# Designing a minibinder against an archaeal GTP-binding protein

Target, a GTP-binding protein from Archaea: MTTKQKICIIGEQSVGKSSLLSLLQGREVQEERVPTVGLEVEDSILSGKKCSIWDLGGQKRFKFMWQDFLKGAGLAVIVCDSTEKNVKQTKEIYNRFERTLGTKIIAIANKQDLPGRLSAQEVQKRLGGLKTYGMSAIRPELRERMKEILEYEIATY

Starting minibinder: SRERQVRKTYEALKNMPPDSILREILLKVEEAGNIEDIDVDELVDAGYEEMRRVYADMSEEEIRDDLEENIKYYIEEFAELIKIYREQQ

Co-folded model of the target and the binder:
């Protein structure tokens, strides 16, 4: 029996989680959207492994359900929009999950295509050294880079 | 497709660990003849103790209110999910 690796994407509404999922699948990248039924699960193959990529719908106040959502995940990807405000909120959430969750966690500093955004290096510093990668999920040419990040982090799990 | 996505989401939820609140919501919606009969307070209680540990700096009222809002949202969403899933049978 082949066991799928569960990868969860978490983050506040409007940080670009659904755009990241669309990027990974090669679909046209769109503005942030809410999944039809509050949760989107898609299959992917990363480094020859079957992966199930989970995205929880991005309405206000869904963050309390993230603890439950992450159960069984081999990798959690926290997405932020690289603003100071959102990075601060992300740090608070990461600190809580770090204490209570055994899942490997990385960060994506998204929306690097926009002006006034913190660099991935600055986001990483503010997140206490949490491994952080820069991304612009609306840029189709970054699909392979996003796949490489996930493949690397799954392999070092 | 929407049908494929619904099937994958339903199956993923069914396979969550037994202590998952999302899974419990799905099961309650499947059991209910009318989703308005689902005991939201029972589900809030089930989720509160775990969330209290994660969000220790927030008040009980804040945590319970957010859980209630989320649970009501997912009851409605999972009712639609299950409806679509059953139509594929």

All structures and binding outcomes here are computed predictions, not measurements.

## Gln5 to Arg

If I change binder Gln5 to Arg, does predicted binding go down?

Result: No, it holds steady. In helix 1, Gln5 rests against target Glu40 and hydrogen-bonds to the Val41 backbone. Arg gives up that bond, forms a salt bridge with target Glu40 and touches Arg33 and Glu42, apparently an even trade. The starting design remains the current lead.

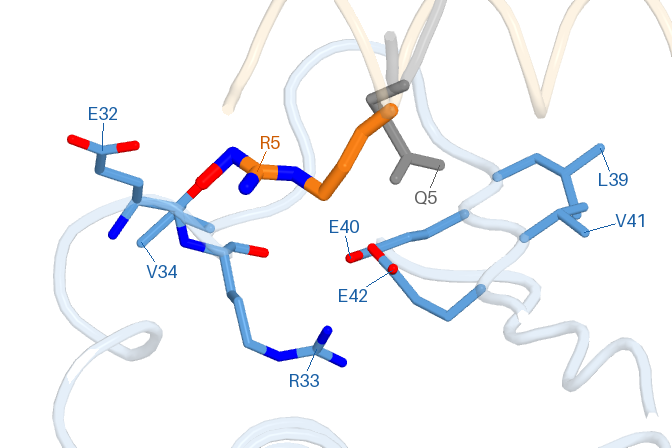
Binder Gln5 to Arg, with the old side chain gray, the new one orange and target residues, including Arg33, Glu40, Val41 and Glu42, blue. Throughout, dashed lines are the polar contacts of just the one model drawn; the discussion ignores those that don't recur across predictions.

## Asp19 to Lys and Leu67 to Tyr

What happens to binding when the binder carries Asp19 to Lys and Leu67 to Tyr?

Result: Predicted binding deteriorates sharply, and the variant is dropped. Loop residue Asp19 normally forms a salt bridge with target Lys71, while Leu67 in helix 4 only grazes target Phe64 and Met65. Charge repulsion or crowding could be responsible, but the variant cannot be placed reliably on the target, so both remain guesses.

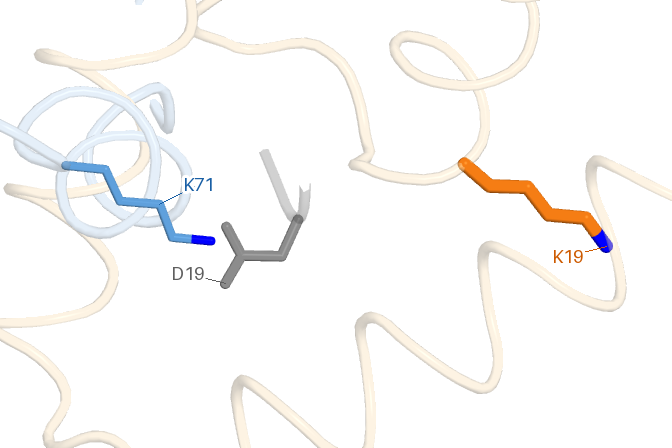
Binder Asp19 to Lys near target Lys71, with the variant overlaid on the earlier design's pose.

## Arg4 to Glu and Lys8 to Arg

Would I regret ordering a binder with Arg4 to Glu and Lys8 to Arg?

Result: Not really; predicted binding is about the same. In helix 1, position 4 loses its salt bridge to target Glu42, and position 8 switches its own from target Asp43 to Glu42. Arg8 also bonds to the target's Val41 backbone, which may compensate, although it lies near the like charge of target Arg27. Neither substitution is kept.

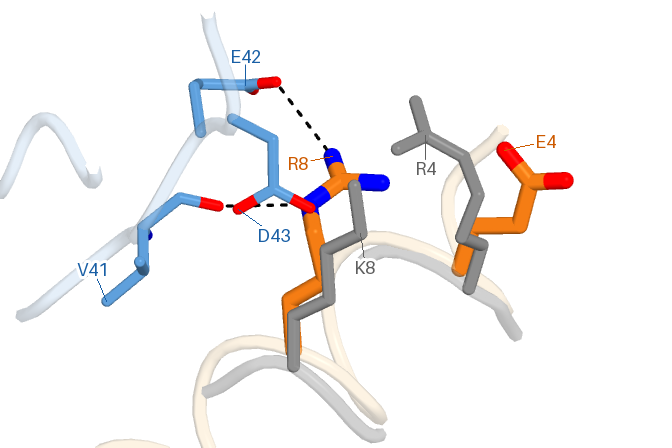
Binder Arg4 to Glu and Lys8 to Arg beside target Val41, Glu42 and Asp43.

## Tyr55 to Ile

Before I put Tyr55 to Ile on the order sheet, does it hurt binding?

Result: No, it is predicted to be essentially neutral. The binder's loop Tyr55 lies against target Phe64 and Arg96 and hydrogen-bonds to the Lys63 backbone. Ile retains only the Phe64 contact, suggesting that nonpolar contact is enough here. The current lead stays.

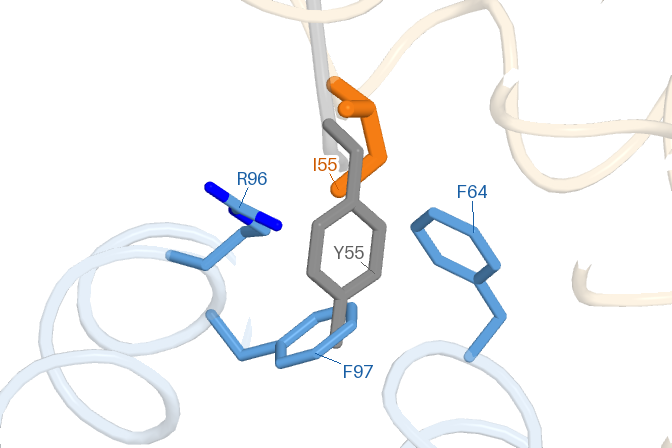
Binder Tyr55 to Ile near target Phe64, Arg96 and Phe97, with the old binder overlaid on the new pose.

## Tyr74 to Ala

If I change binder Tyr74 to Ala, does predicted binding go down?

Result: No, it holds steady. Tyr74 in helix 4 meets target Gly38 and Leu56, whereas Ala scarcely reaches Val37 and Met65. Contacts shift elsewhere, and gains such as binder Leu13 against target Phe69 may offset the missing ring. Ala is not carried forward.

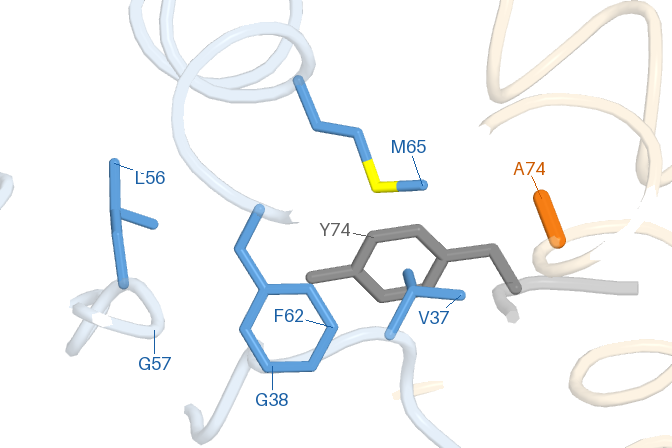
Binder Tyr74 to Ala among target Val37, Gly38, Leu56 and Met65.

## Pro17 to Gln and Glu77 to Val

What happens to binding when the binder carries Pro17 to Gln and Glu77 to Val?

Result: Binding is expected to stay level. Loop position 17 touches target Lys71 with either side chain. In helix 4, Val77 maintains contact with target Val37 but cannot make glutamate's hydrogen bond to the Gly38 backbone, so that bond looks dispensable. The current lead is unchanged.

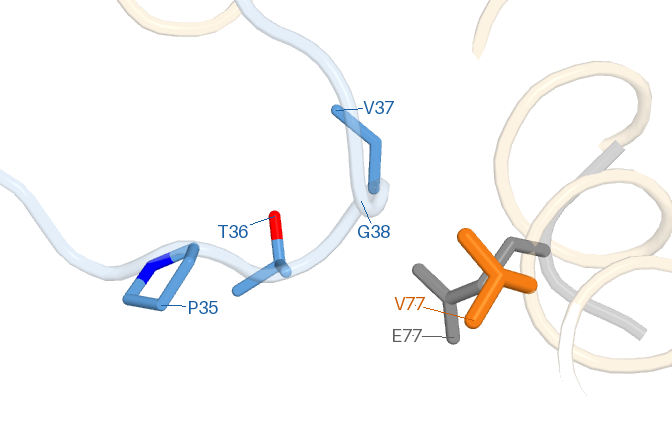
Binder Glu77 to Val beside target Thr36, Val37 and Gly38.

## Glu77 to Val and Leu81 to Met

Is Glu77 to Val with Leu81 to Met something I'd regret ordering?

Result: Not really; computed binding is about unchanged. Both positions in binder helix 4 still touch target Val37, which seems to accept different nonpolar neighbours without rewarding these ones. Neither substitution is kept.

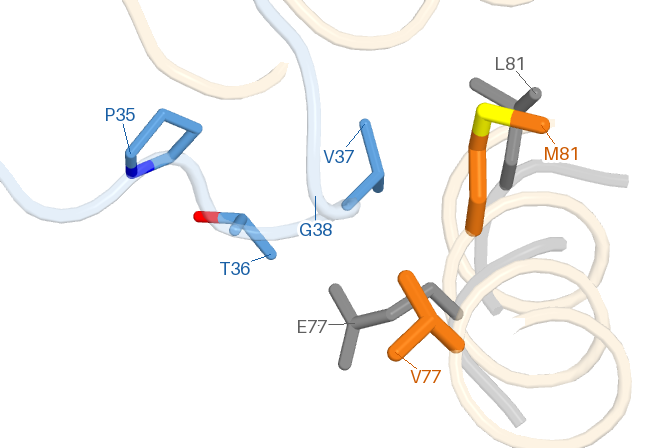
Binder Glu77 to Val and Leu81 to Met along target Pro35 through Gly38.

## Ile63 to Leu and Tyr74 to Trp

Before I order Ile63 to Leu with Tyr74 to Trp, does the pair hurt binding?

Result: No, it is predicted to help. Both sit in binder helix 4. Leu63 touches target Phe64, as Ile does, while position 74 exchanges target Gly38 and Leu56 for the hydrophobic patch of Val37, Phe62, Met65 and Phe69. Binder Met16 and Met51 also gain contact with that patch. A better nonpolar fit is plausible, though neither substitution can be credited alone. This variant becomes the current lead.

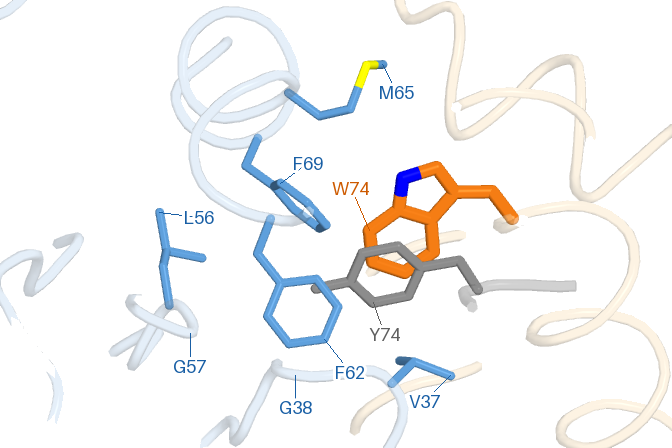
Binder Tyr74 to Trp among target Val37, Phe62, Met65 and Phe69.

## Met16 to Leu and Leu22 to Ser

If I introduce Met16 to Leu and Leu22 to Ser, does predicted binding go down?

Result: Yes, it drops. Binder loop position 16 still meets target Trp54 and Phe69. In helix 2, Ser22 adds a hydrogen bond to target Asp68 but loses leucine's contact with Met65 and Phe69. Uncovering those nonpolar residues is the likelier cause, although Ser22 is not tested alone. The variant is set aside.

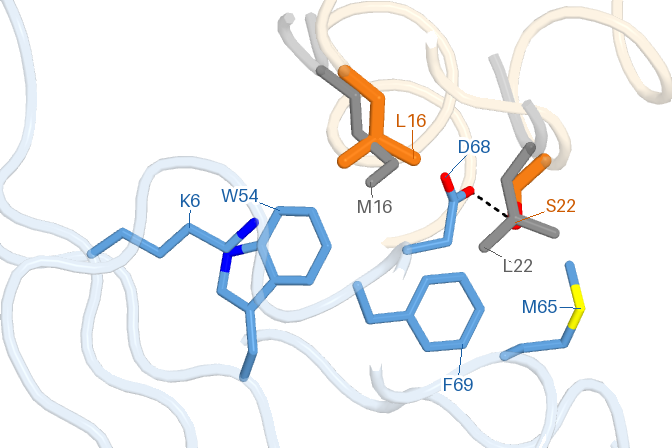
Binder Met16 to Leu and Leu22 to Ser near target Trp54, Met65, Asp68 and Phe69.

## Thr9 to Val and Glu50 to Asp

What happens to binding when the binder carries Thr9 to Val and Glu50 to Asp?

Result: Predicted binding improves. In helix 1, Val9 replaces a hydroxyl with a methyl and reaches target Val34 as well as Leu39. In helix 3, the shorter Asp50 lets go of target Gln67 but keeps the Lys71 salt bridge, still close to negatively charged Asp68. Valine may suit its nonpolar surroundings better, but either substitution could contribute. Both enter the current lead.

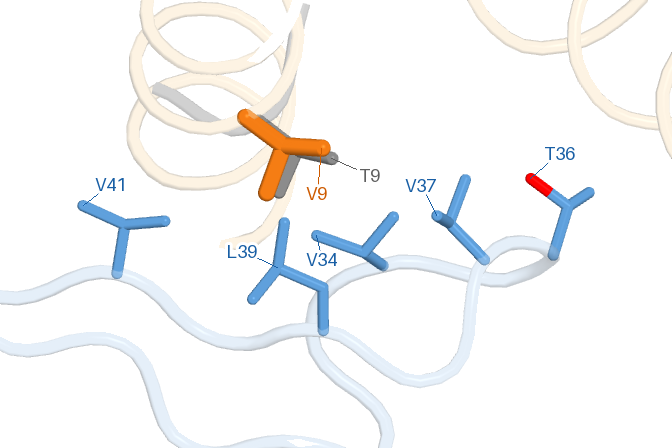
Binder Thr9 to Val near target Val34, Val37 and Leu39.

## Tyr73 to Phe

Would I regret ordering a binder with Tyr73 to Phe?

Result: Not really; modelled binding is much the same. Removing this helix 4 hydroxyl costs hydrogen bonds to target Arg61 and the Thr36 backbone, while the ring stays against Arg61 and Phe62. Those bonds seem to add little. The current lead keeps Tyr73.

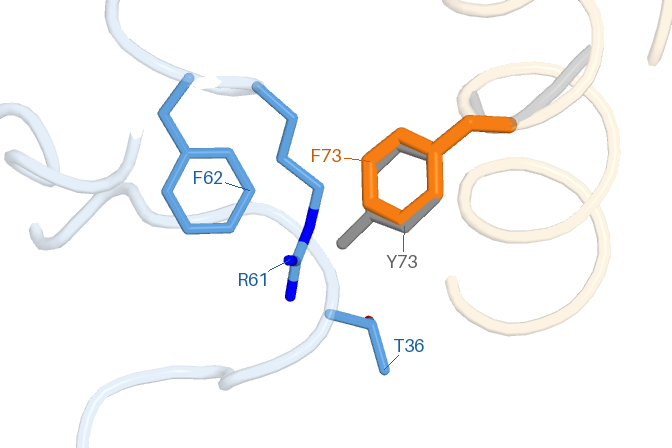
Binder Tyr73 to Phe beside target Thr36, Arg61 and Phe62.

## Asp19 to Glu and Tyr55 to Gln

Before I order Asp19 to Glu with Tyr55 to Gln, does the pair hurt binding?

Result: Yes, predicted binding suffers. Both lie in binder loops. Glu19 keeps its backbone bond to target Lys71 but loses the salt bridge, despite having the same charge. Gln55 still touches target Phe64 but loses the bond to its backbone and the Arg96 contact. Since Ile is tolerated at 55 in the starting design, glutamine's polarity or glutamate's extra length may matter more than the missing ring. Neither is kept.

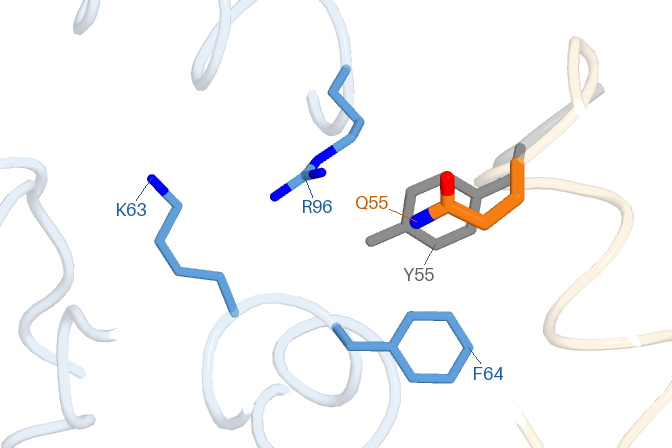
Binder Tyr55 to Gln near target Lys63, Phe64 and Arg96.

## Trp74 to Tyr

If I change binder Trp74 back to Tyr, does predicted binding go down?

Result: No, it goes up. Tyr gives up target Phe62 and Phe69, keeps Val37 and Met65, and hydrogen-bonds to the Val37 backbone. Binder Asp57 also gains a salt bridge with target Arg96. These polar contacts may explain the gain in this background, and the result hints that the earlier paired improvement may not depend on Trp. This variant becomes the current lead.

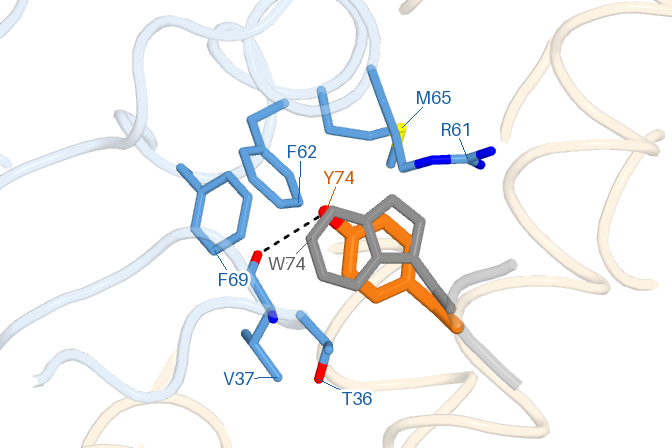
Binder Trp74 to Tyr among target Val37, Phe62, Met65 and Phe69.

## Arg2 to Ala

What happens to binding when the binder carries Arg2 to Ala?

Result: It is expected to stay level. Arg2, early in helix 1, only brushes target Glu32, Arg33 and Pro35. Ala settles against Glu32 and bonds to it through its own backbone, apparently too peripheral a gain to matter. The current lead stays.

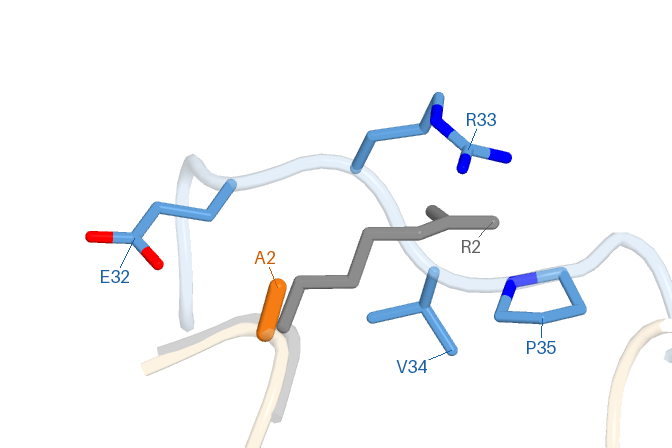
Binder Arg2 to Ala beside target Glu32 through Pro35.

## Asp57 to Pro and Tyr74 to Asn

Is Asp57 to Pro with Tyr74 to Asn something I'd regret ordering?

Result: Probably; predicted binding gets worse. Pro57 removes the binder loop's salt bridge to target Arg96. Asn74 loses hold of target Val37 and hardly reaches Met65. Either could hurt, but Ala is tolerated at 74 in the starting design, so ring loss alone is an uncertain explanation. Both are discarded.

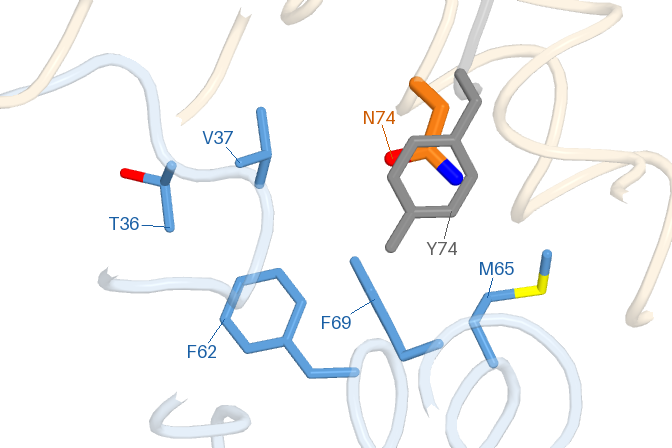
Binder Tyr74 to Asn near target Val37, Phe62 and Met65.

## Met16 to Val and Val54 to His

Before I order Met16 to Val with Val54 to His, does the pair hurt binding?

Result: Yes, predicted binding suffers badly. The binder's shorter Val16 retains target Trp54 but loses Phe69. In helix 3, His54 gains a hydrogen bond to target Thr100 but loses valine's fit against Arg96 and Phe97, and binder Asp57 loses its salt bridge. Poorer packing at either site may outweigh the new bond. The current lead stands.

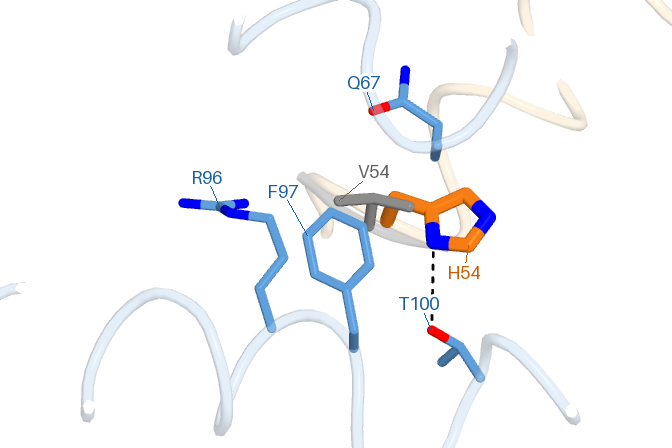
Binder Val54 to His among target Gln67, Arg96, Phe97 and Thr100.

## Ser20 to Gln

If I change binder Ser20 to Gln, does predicted binding go down?

Result: Yes, it drops steeply. This loop serine hydrogen-bonds to target Asp68. Gln touches Asp68 and Lys71 without making that bond. Target Lys71 also loses its contact with binder Pro17 and its bond to the Asp19 backbone, and binder Lys8 loses its salt bridge to target Asp43. The longer side chain probably displaces a closely fitted loop. Ser20 stays.

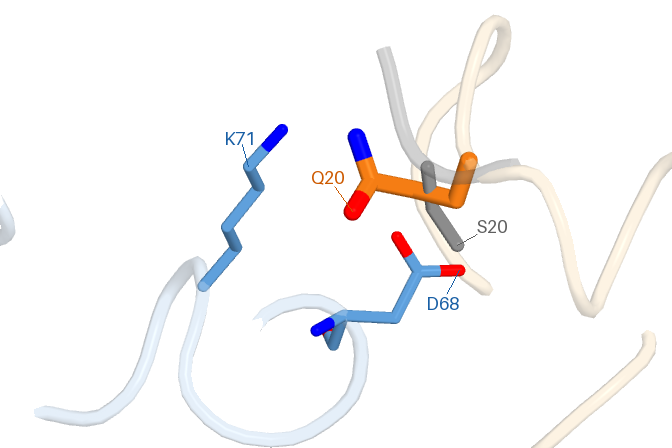
Binder Ser20 to Gln beside target Asp68 and Lys71.

## Met51 to Phe and Tyr73 to Glu

What happens to binding when the binder carries Met51 to Phe and Tyr73 to Glu?

Result: Predicted binding stays level. In helix 3, Phe51 extends methionine's contact with target Met65 to Phe64, Gln67 and Asp68. Glu73 loses target Thr36 and only skims Arg61. The gain and loss may cancel, or both may be small. Neither substitution is kept.

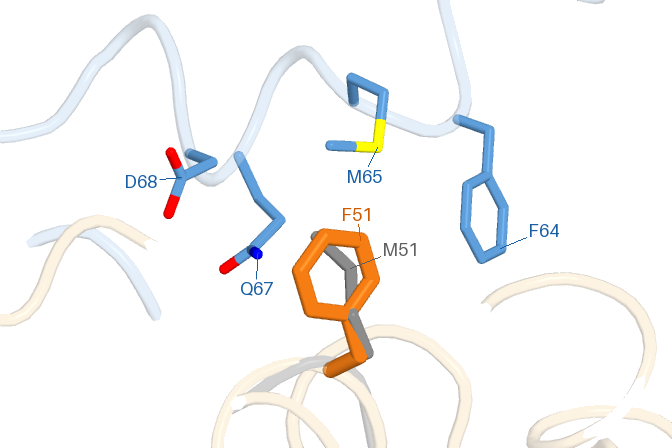
Binder Met51 to Phe near target Phe64, Met65, Gln67 and Asp68.

## What this target wants from a binder

The best design carries Thr9 to Val, Glu50 to Asp and Ile63 to Leu. Its interface is modelled confidently, and its predicted binding is far better than the starting design's.

Final sequence: SRERQVRKVYEALKNMPPDSILREILLKVEEAGNIEDIDVDELVDAGYEDMRRVYADMSEEELRDDLEENIKYYIEEFAELIKIYREQQ

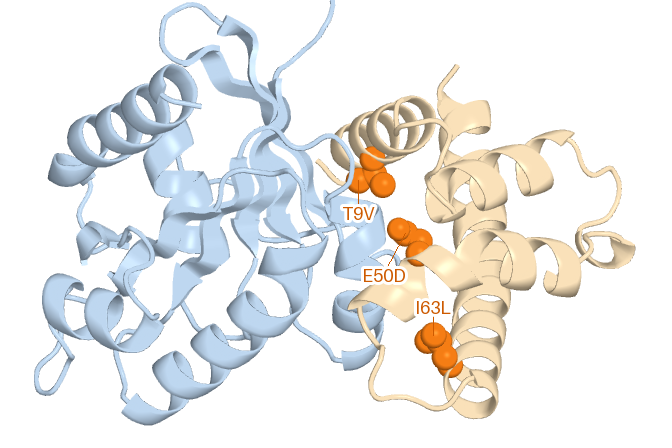
The final complex, with the target pale blue, the binder pale orange and side chains that differ from the start as orange spheres.

The predictions favor a closely fitted binder loop at target Asp68 and Lys71. The clearest case is small, hydrogen-bonding Ser20. Paired substitutions also support keeping the short, acidic Asp19.

Around that loop, they favor nonpolar binder side chains: Met16 against target Trp54 and Phe69, Leu22 against Met65 and Phe69, Val54 against Arg96 and Phe97, Val9 against Val34 and Leu39, and Leu63 against Phe64. These preferences are inferred from pairs, as are those for binder Asp50 near target Lys71 and binder Asp57 near target Arg96. In the improved binder, Tyr74, bonded to the target's Val37 backbone, is favored over Trp.

The predictions argue against lengthening binder residue 20 and, less directly, against reversing the charge at 19 or placing polar side chains at 22 and 54. The substitutions tried at binder positions 2, 4, 5, 8, 17, 51, 73, 77 and 81 make little computed difference, even when they add a hydrogen bond or salt bridge.